Biochemist: The target is a DUF3601 domain-containing protein from Bacteroidota, possibly just one domain of it. Its sequence: MVSVETCNGHLSDLRQGDRIKVIRGFKDFDGDEIKPDTVWTFVSYNYFPYDDGYTFTFDEGVIRLAGIDERNVLVLENAPQYFDLLT

The starting antibody Fv: VH: EVQLQQSGAELVRAGSSVKMSCKASGYTIKSYDINWVKQRPGQGLEWIGYINLNSGYTKYNEKFKGKTTLTVDKSSSTAYMQLRSLTSEDSAVYFCARVEIRGDIPGFQYWGQGTTLTVSS VL: DISMTQGTSSLSARLGDRVTISCRASQDLKNYLNWYQQKPDGTVSLLIYYANKLHSGVPSRFSGSGSGTDYSLTISTLEQEDIATYFCQQIGSANMTFGGGTKLEIK

The predicted pose of the binder on its target:
């Protein structure tokens, strides 16, 4: 098994151009399905206090994870279980 | 162009309920939150809550939780607000407004024209 | 909840004047503060977001300033079309709140 780890398991540690692969599927805050085997290239993120939420922008799409949703918190706090950083 | 089209003015009796609509049109990238705002005559603005047009997630200002129900028809991109047990305090203009979080603008960029509610005794 | 206080509910000024409208929060907003304009016909539009960023299409005579709990909206040279009511809004917490508004009139 070769796994590429993200820095300390949080998506906010990604740098522009980092590539991730989704290894466990989930629904983001907007209800969009993020499927396993998705490979996306990171651009940037924003944080907004009104939903304690992150919006992660990739070249291929957007993932919204809000701290007011306990299912999203699981993804944010356990990123290595959901994503691989590819090298 | 992004637009929010609200339903027409309402005249209703105290004690009844009313349901008003806000139809979203035009393209934005994953901007699904529709916020509702109350403005009583000659007064300021109060945030009521929001509903996500895609997921149906709702968040309410605690002040309005017993008064208000937000729902969505995803297929028509229409948000609804129901107000119940109406009193004269509910007479106001009600706006819907849209946040475009993903555009780095944490503000209500798009506003509907408002729906005037008049509650008679 | 974060309360928002606008220093005056009504303000009179002459065309060409420099006008400043104040807004004070009960807690540090970390610049999560917006300004809106409501025209006499009821139309509401965003002017300034994140304390000092000018929204697209808003004339450059408008600017926002401040930090922490104290914020201001400035119109450098008042024009007739600027007659409106101005609201600040905090989004630095889960329960968003607005200031009471400042109605701007011609003297």
């Amino acid at each position: 098994m070769v796994s590429v780890e993200t820095c300390n398991g949080h998506l906010s540690d990604l740098r522009q151009g980092d590539r991730i692969k989704v290894i466990r599927g989930f629904k983001d805050f907007d209800g969009d399905e993020i499927k396993p085997d998705t490979v996306w290239t990171f651009v940037s993120y924003n944080y907004f206090p009104y939903d304690d939420g992150y919006t992660f922008t990739f070249d291929e799409g957007v993932i919204r994870l809000a701290g007011i949703d306990e299912r999203n918190v699981l993804v944010l706090e356990n990123a290595p279980q959901y994503f691989d950083l590819l090298t | 162009e992004v637009q929010l089209q609200q339903s027409g003015a309402e005249l209703v009796r105290a004690g009844s309920s009313v349901k008003m609509s806000c139809k979203a049109s035009g393209y934005t990238i994953k901007s699904y939150d529709i916020n509702w705002v109350k403005q009583r005559p000659g007064q300021g603005l109060e945030w009521i809550g929001y509903i996500n047009l895609n997921s149906g997630y709702t968040k309410y200002n605690e002040k309005f939780k017993g008064k208000t129900t937000l729902t969505v028809d995803k297929s028509s991109s229409t948000a609804y607000m129901q107000l119940r047990s109406l009193t004269s305090e509910d007479s106001a203009v009600y706006f819907c407004a849209r946040v475009e979080i993903r555009g780095d603008i944490p503000g209500f960029q798009y506003w509907g024209q408002g729906t005037t509610l008049t509650v008679s005794s | 909840d974060i309360s928002m206080t606008q220093g005056t509910s009504s303000l009179s000024a002459r065309l060409g004047d420099r006008v400043t409208i104040s807004c004070r929060a009960s807690q540090d907003l970390k610049n999560y503060l917006n300004w809106y304009q409501q025209k006499p016909d009821g139309t509401v539009s965003l002017l300034i977001y994140y304390a000092n960023k000018l929204h697209s299409g808003v004339p450059s005579r408008f600017s926002g300033s401040g930090s922490g709990t104290d914020y201001s909206l400035t119109i450098s040279t008042l024009e007739q079309e600027d007659i409106a009511t101005y609201f600040c809004q905090q989004i630095g917490s889960a329960n968003m709140t607005f200031g009471g508004g400042t109605k701007l009139e011609i003297k």

What is the site like?

Structural biologist: It spans strands and loops, with acidic D28, D30 and D32 around F29, a stretch of rings at F48, P49 and Y50, and also V62, R64, I68 and D69. Target residues have no prefix, while H: and L: mark the antibody's heavy and light chains, each numbered sequentially. Every structure, gain, loss and neutral effect here is a computational estimate, not a measurement.

Biochemist: Take S to R at position H:55 and I to R at H:101. The serine grazes F29, D30 and G31; the isoleucine contacts F48, Y50 and R64.

Structural biologist: That variant ranks about the same, so the start remains the running best. H:R55 forms a salt bridge with D69 and H:R101 with D51, but they approach R71 and R64, respectively. Repulsion may cancel the attraction.

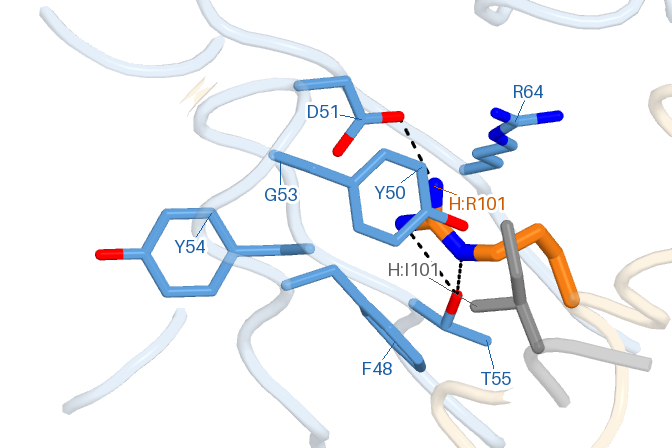
I to R at H:101 near F48, D51, T55 and R64, with the old side chain gray, the new orange and target residues blue. Here and below, any dashes link polar atoms that lie close in one sampled model; the text follows the consensus of the predictions, so the two can differ.

Biochemist: What about Y to K at position H:32 and V to L at H:99? The tyrosine rests against D30, and the valine just reaches Y50.

Structural biologist: A predicted gain, and both replacements carry forward. H:K32 keeps the D30 contact and pairs with D32, while H:L99 and L:I91 now meet Y50. Complementary charge and fuller packing could both contribute.

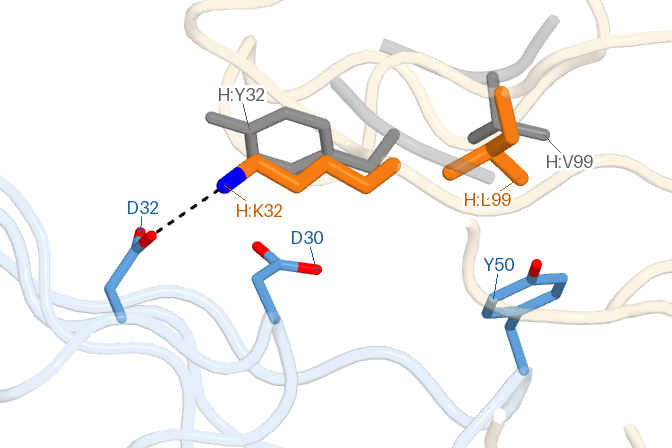
Y to K at H:32 and V to L at H:99, with D30, D32 and Y50.

Biochemist: Consider N to K at position H:52, Y to W at L:32 and A to T at L:94. H:N52 hydrogen-bonds to D30, L:Y32 touches P49 and bonds to the Y47 backbone, and L:A94 skims P49 and Y50.

Structural biologist: This is predicted to weaken binding greatly. H:K52 pairs with D30, L:W32 covers F48 and P49, and L:T94 meets Y50 and D51. However, the salt bridge from H:D33 to R64 disappears, suggesting that the lysine disturbs its polar neighbors.

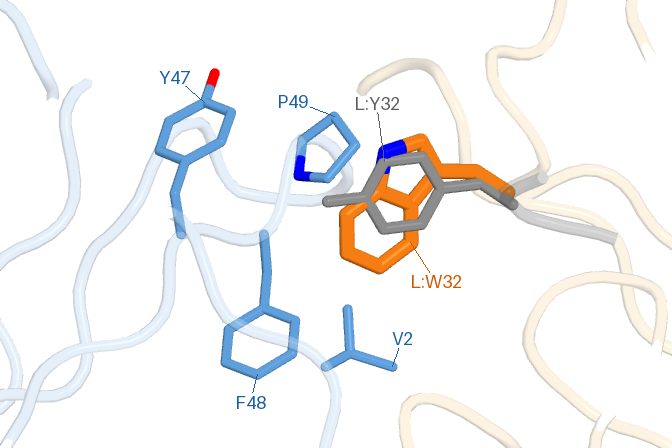
Y to W at L:32, with Y47, F48 and P49.

Biochemist: And Y to N at position H:50 with M to I at L:96? Both old residues contact target Y50, and H:Y50 also touches F29.

Structural biologist: That ranks far worse. L:I96 still meets target Y50, but H:N50 scarcely reaches it and leaves F29. Lost aromatic packing is a plausible cause.

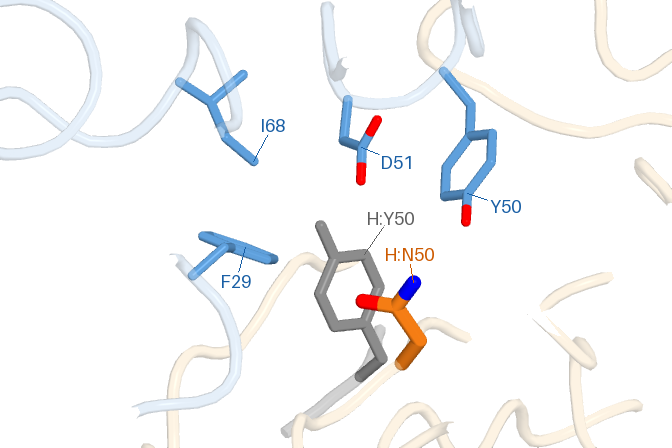
Y to N at H:50, with target F29, Y50, D51 and I68.

Biochemist: How about N to W at position H:52 and I to S at H:101? The asparagine bonds to D30; the isoleucine lies against F48, Y50 and R64.

Structural biologist: A large predicted loss. H:W52 contacts F29, Y50, D51 and I68 instead of D30, H:S101 has no consistent partner, and the antibody shifts. One side chain may be too bulky and the other too small.

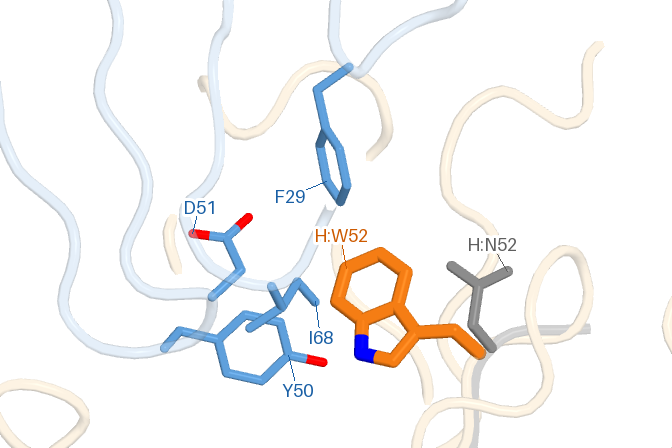
N to W at H:52, with F29, Y50, D51 and I68, the old binder overlaid on the new pose.

Biochemist: What of N to K at position H:52 with D to N at H:104? The originals hydrogen-bond to D30 and N46, respectively.

Structural biologist: The calculation strongly disfavors it. H:N104 bonds to N46 and T57, and H:K52 pairs with D30, but H:D33 again loses R64, and H:N35 loses its bond to Y50. The new salt bridge may cost more than it supplies.

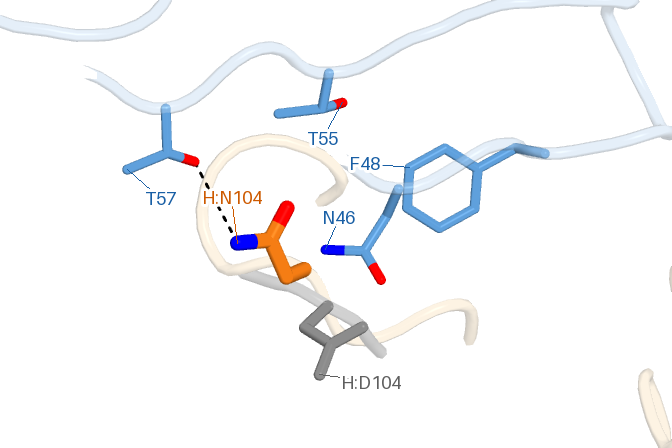
D to N at H:104, with N46, F48, T55 and T57.

Biochemist: Take Y to K at position H:57 and L to R at H:99. The tyrosine contacts F29, I68 and D69 and bonds to the I68 backbone; the leucine touches Y50.

Structural biologist: It ranks worse. H:K57 pairs with D69 but gives up I68. H:R99 reaches F48 and hydrogen-bonds to Y50, yet sits near R64. Lost packing and charge repulsion probably outweigh the additions.

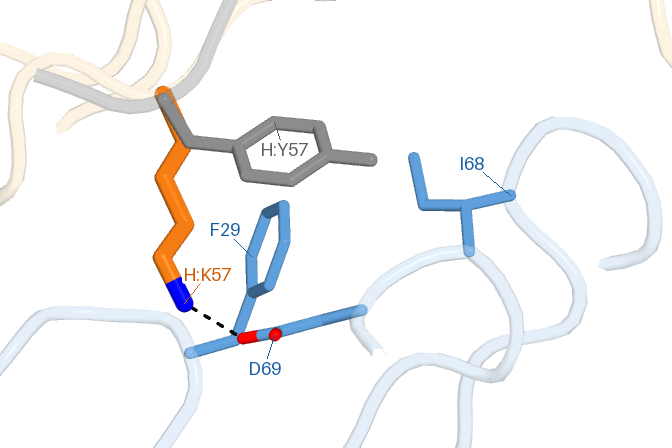
Y to K at H:57, with F29, I68 and D69.

Biochemist: What about P to V at position H:106, Y to W at L:32 and I to M at L:91? The proline touches F48, the tyrosine P49 and the Y47 backbone, and the isoleucine Y50.

Structural biologist: Together they are predicted to strengthen binding, and all enter the running best. H:V106 spans F48 and Y50, L:W32 spans F48 and P49, and L:M91 stays on Y50. Broader nonpolar coverage may outweigh the hydrogen bonds lost to Y47 and Y50, though no replacement can be credited alone.

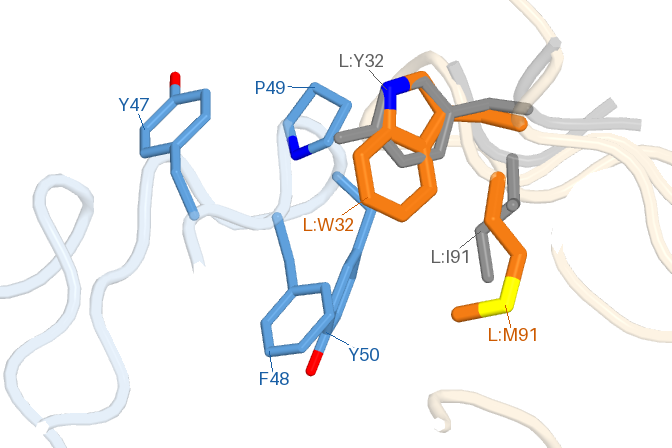
Y to W at L:32 and I to M at L:91, with Y47, F48, P49 and Y50.

Biochemist: Now N to K at position H:52, I to Y at H:101 and D to N at H:104. Here H:N52 bonds to D30, H:I101 contacts F48, T55 and R64, and H:D104 grazes N46 and F48.

Structural biologist: This is computed to be very unfavorable. H:Y101 bonds to D30 and meets F48, Y50 and R64, while H:N104 only brushes N46. H:K52 again pairs with D30 as H:D33 loses R64, which casts suspicion on the lysine.

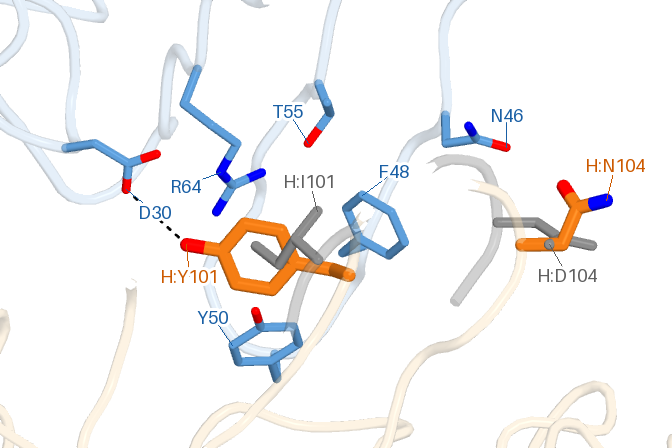
I to Y at H:101 and D to N at H:104, with D30, N46, F48, Y50 and R64.

Biochemist: And D to L at position H:104, W to L at L:32 and A to E at L:94? The aspartate skims N46 and F48, the tryptophan covers F48 and P49, and the alanine grazes Y50.

Structural biologist: A predicted loss. H:L104 meets N46, L:L32 keeps both partners, and L:E94 makes little contact. Leucine may cover the rings less fully, and glutamate may suit this acidic site poorly, but the contacts don't settle it.

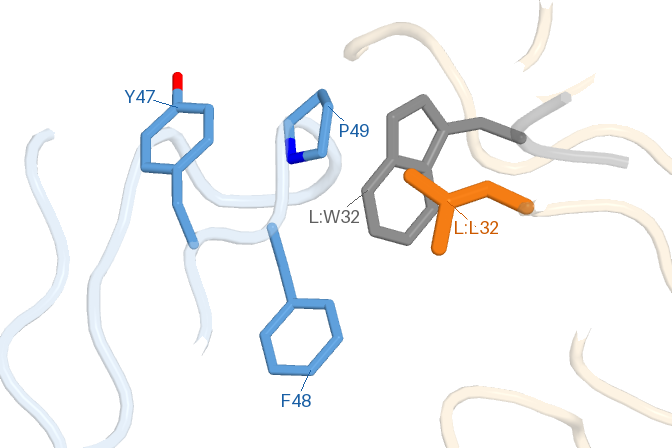
W to L at L:32, with Y47, F48 and P49.

Biochemist: Consider S to G at position H:31 and Y to R at H:57. The serine bonds to R64; the tyrosine lies across F29, I68 and D69.

Structural biologist: That variant ranks far worse. The H:G31 backbone bonds to D30, and H:R57 to the F29 backbone. Losing the tyrosine's contacts with I68 and D69 probably matters.

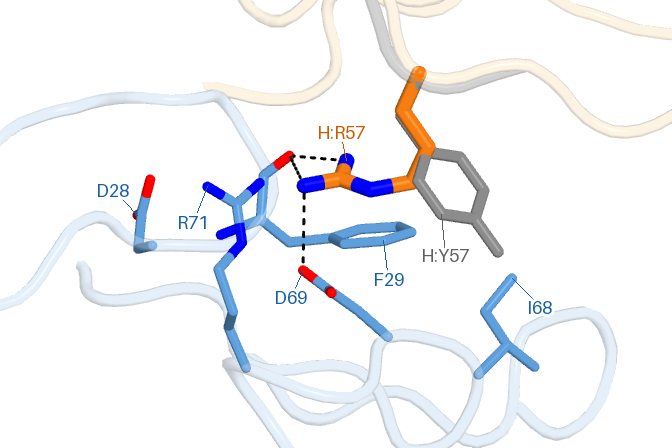
Y to R at H:57, with F29, I68, D69 and R71.

Biochemist: How about Y to N at position H:50 and S to A at H:55? The tyrosine now rests on F29, and the serine brushes F29 and G31.

Structural biologist: They are predicted to weaken binding sharply. H:A55 stays peripheral, H:N50 finds no lasting contact, and H:K30 loses its salt bridges to D28 and D32. Removing the ring may loosen the surrounding interface.

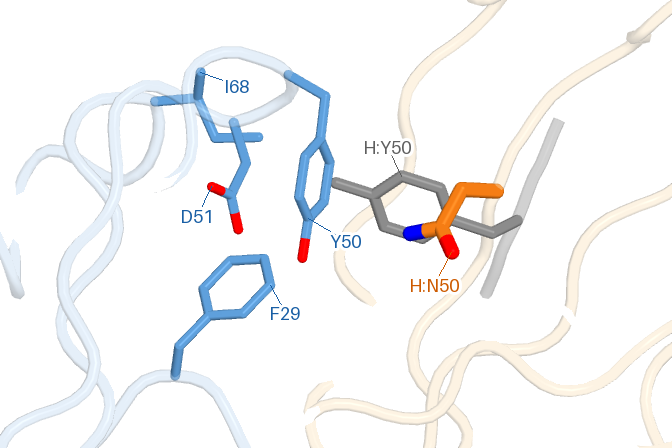
Y to N at H:50, with target F29, Y50, D51 and I68.

Biochemist: What of K to R at position H:30 and Y to D at H:57? The lysine pairs with D28, D30 and D32 and touches V62; the tyrosine contacts F29, I68 and D69.

Structural biologist: A large predicted loss. H:R30 retains only D32 and V62, while H:D57 touches F29 but puts negative charge beside D69. Both replacements seem to spoil the charge match.

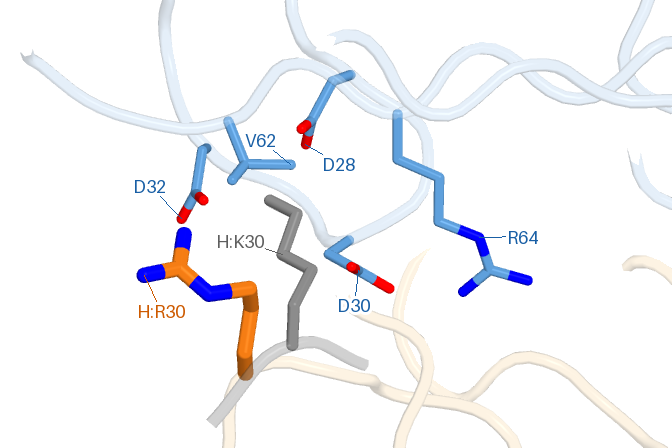
K to R at H:30, with D28, D30, D32 and V62.

Biochemist: Take S to A at position H:31 and A to T at L:94. The serine bonds to R64, and the alanine just reaches Y50.

Structural biologist: The calculation favors this pair, and both carry forward. H:A31 only grazes D30 and R64, but L:T94 contacts D51 and I68. Elsewhere, H:I29 meets V62 and H:D33 regains its bond to Y50. A closer overall fit may repay the lost serine bond.

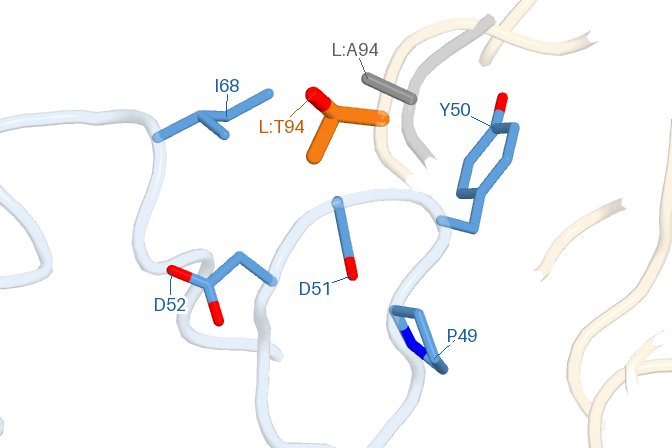
A to T at L:94, with Y50, D51 and I68.

Biochemist: And Y to L at position H:50, Y to R at H:57 and W to M at L:32? H:Y50 touches F29 and target Y50, H:Y57 spans F29, I68 and D69, and L:W32 covers F48 and P49.

Structural biologist: It ranks far worse. H:L50 hardly reaches the target, L:M32 loses F48, and H:R57 pairs with D69 but leaves I68 and approaches R71. A salt bridge apparently cannot make up for those rings.

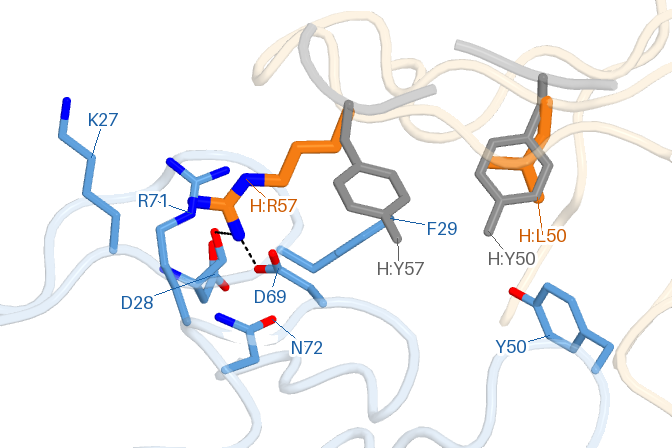
Y to R at H:57 and Y to L at H:50, with target F29, Y50, D69 and R71.

Biochemist: What about N to H at position H:52 and Y to F at H:57? The originals hydrogen-bond to D30 and the I68 backbone, respectively.

Structural biologist: That is computed to be highly unfavorable. H:H52 still bonds to D30 and adds F29, while H:F57 keeps its packing but lacks the hydroxyl for the backbone bond. H:K30 also loses D28. Histidine's bulk, the missing hydroxyl or both could be responsible.

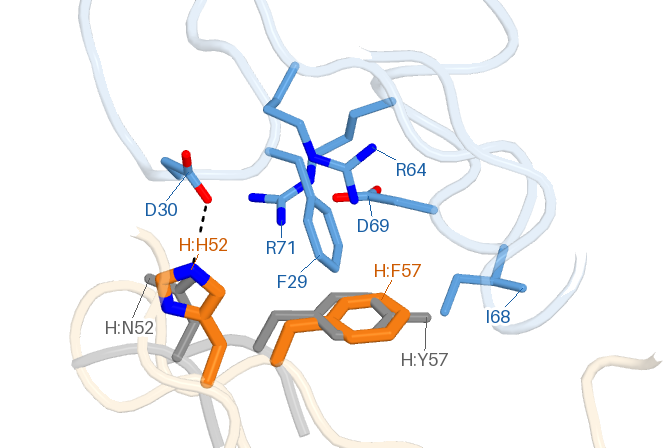
Y to F at H:57 and N to H at H:52, with F29, D30, I68 and D69.

Biochemist: From those same contacts, what about N to K at position H:52 with Y to F at H:57?

Structural biologist: Another large predicted loss. H:K52 pairs with D30, H:F57 lacks the I68 bond, and H:K30 loses its D28 bridge and its packing against D30. The lysines may compete for room around that aspartate.

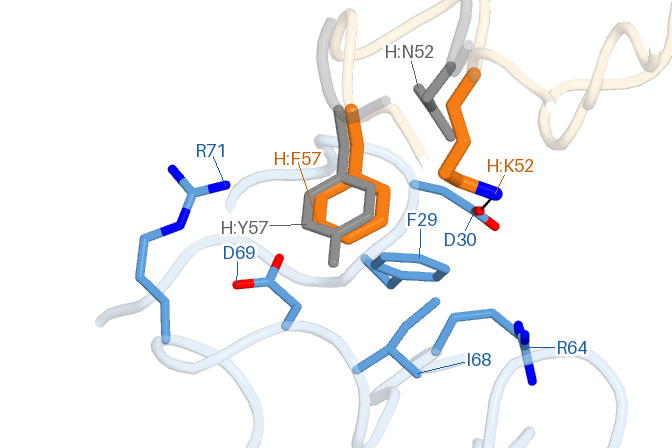
Y to F at H:57 and N to K at H:52, with F29, D30, I68 and D69.

Biochemist: Consider N to F at position H:52 and G to P at L:92. The asparagine bonds to D30; the glycine skims P49.

Structural biologist: This is strongly disfavored by the calculation. L:P92 remains marginal, H:F52 trades D30 for F29 and I68, and the antibody shifts. As with tryptophan, a large ring here seems to force a different fit.

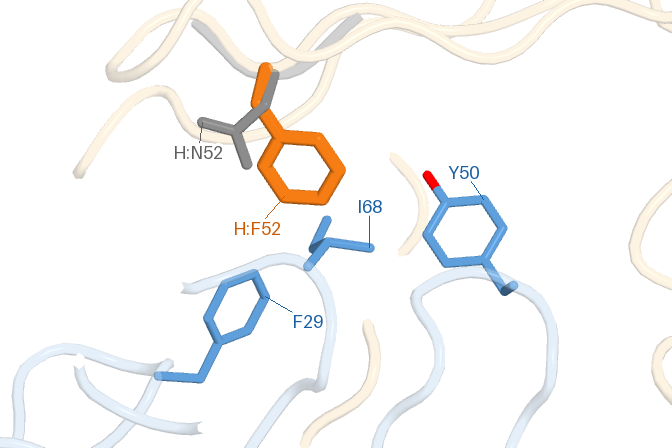
N to F at H:52, with F29, Y50 and I68, the old binder overlaid on the new pose.

Biochemist: Which design ranks best overall?

Structural biologist: The one carrying H:A31, H:K32, H:L99, H:V106, L:W32, L:M91 and L:T94. It ranks far better than the start, and its interface is predicted with confidence.

Its sequence: VH: EVQLQQSGAELVRAGSSVKMSCKASGYTIKAKDINWVKQRPGQGLEWIGYINLNSGYTKYNEKFKGKTTLTVDKSSSTAYMQLRSLTSEDSAVYFCARLEIRGDIVGFQYWGQGTTLTVSS VL: DISMTQGTSSLSARLGDRVTISCRASQDLKNWLNWYQQKPDGTVSLLIYYANKLHSGVPSRFSGSGSGTDYSLTISTLEQEDIATYFCQQMGSTNMTFGGGTKLEIK

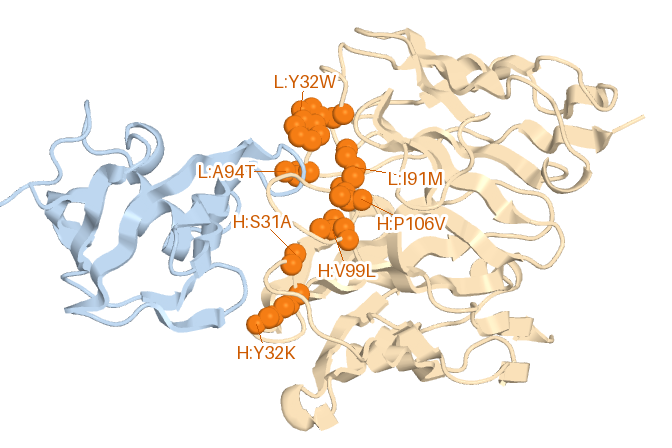
The whole final complex, with the target pale blue, the binder pale orange and side chains that differ from the start as orange spheres.

Biochemist: So what does this target want from a binder?

Structural biologist: The predictions favor lysines at H:30 and H:32 facing the acidic cluster, a compact asparagine at H:52 bonding to D30, and H:D33 paired with R64. They favor tyrosines at H:50 and H:57 against F29, the latter also bonding to the I68 backbone. Around F48, P49 and Y50, they prefer nonpolar coverage from H:L99, H:I101, L:W32, L:M91 and L:M96, with a modest threonine at L:94 reaching D51 and I68.

Replacements always come in groups here, so individual preferences are inferences. Still, every variant that changes H:Y50, H:N52 or H:Y57 ranks worse. The predictions argue against enlarging H:52, removing those tyrosines, placing like charges beside R64, D69 or R71, and adding a salt bridge at the expense of existing packing and hydrogen bonds.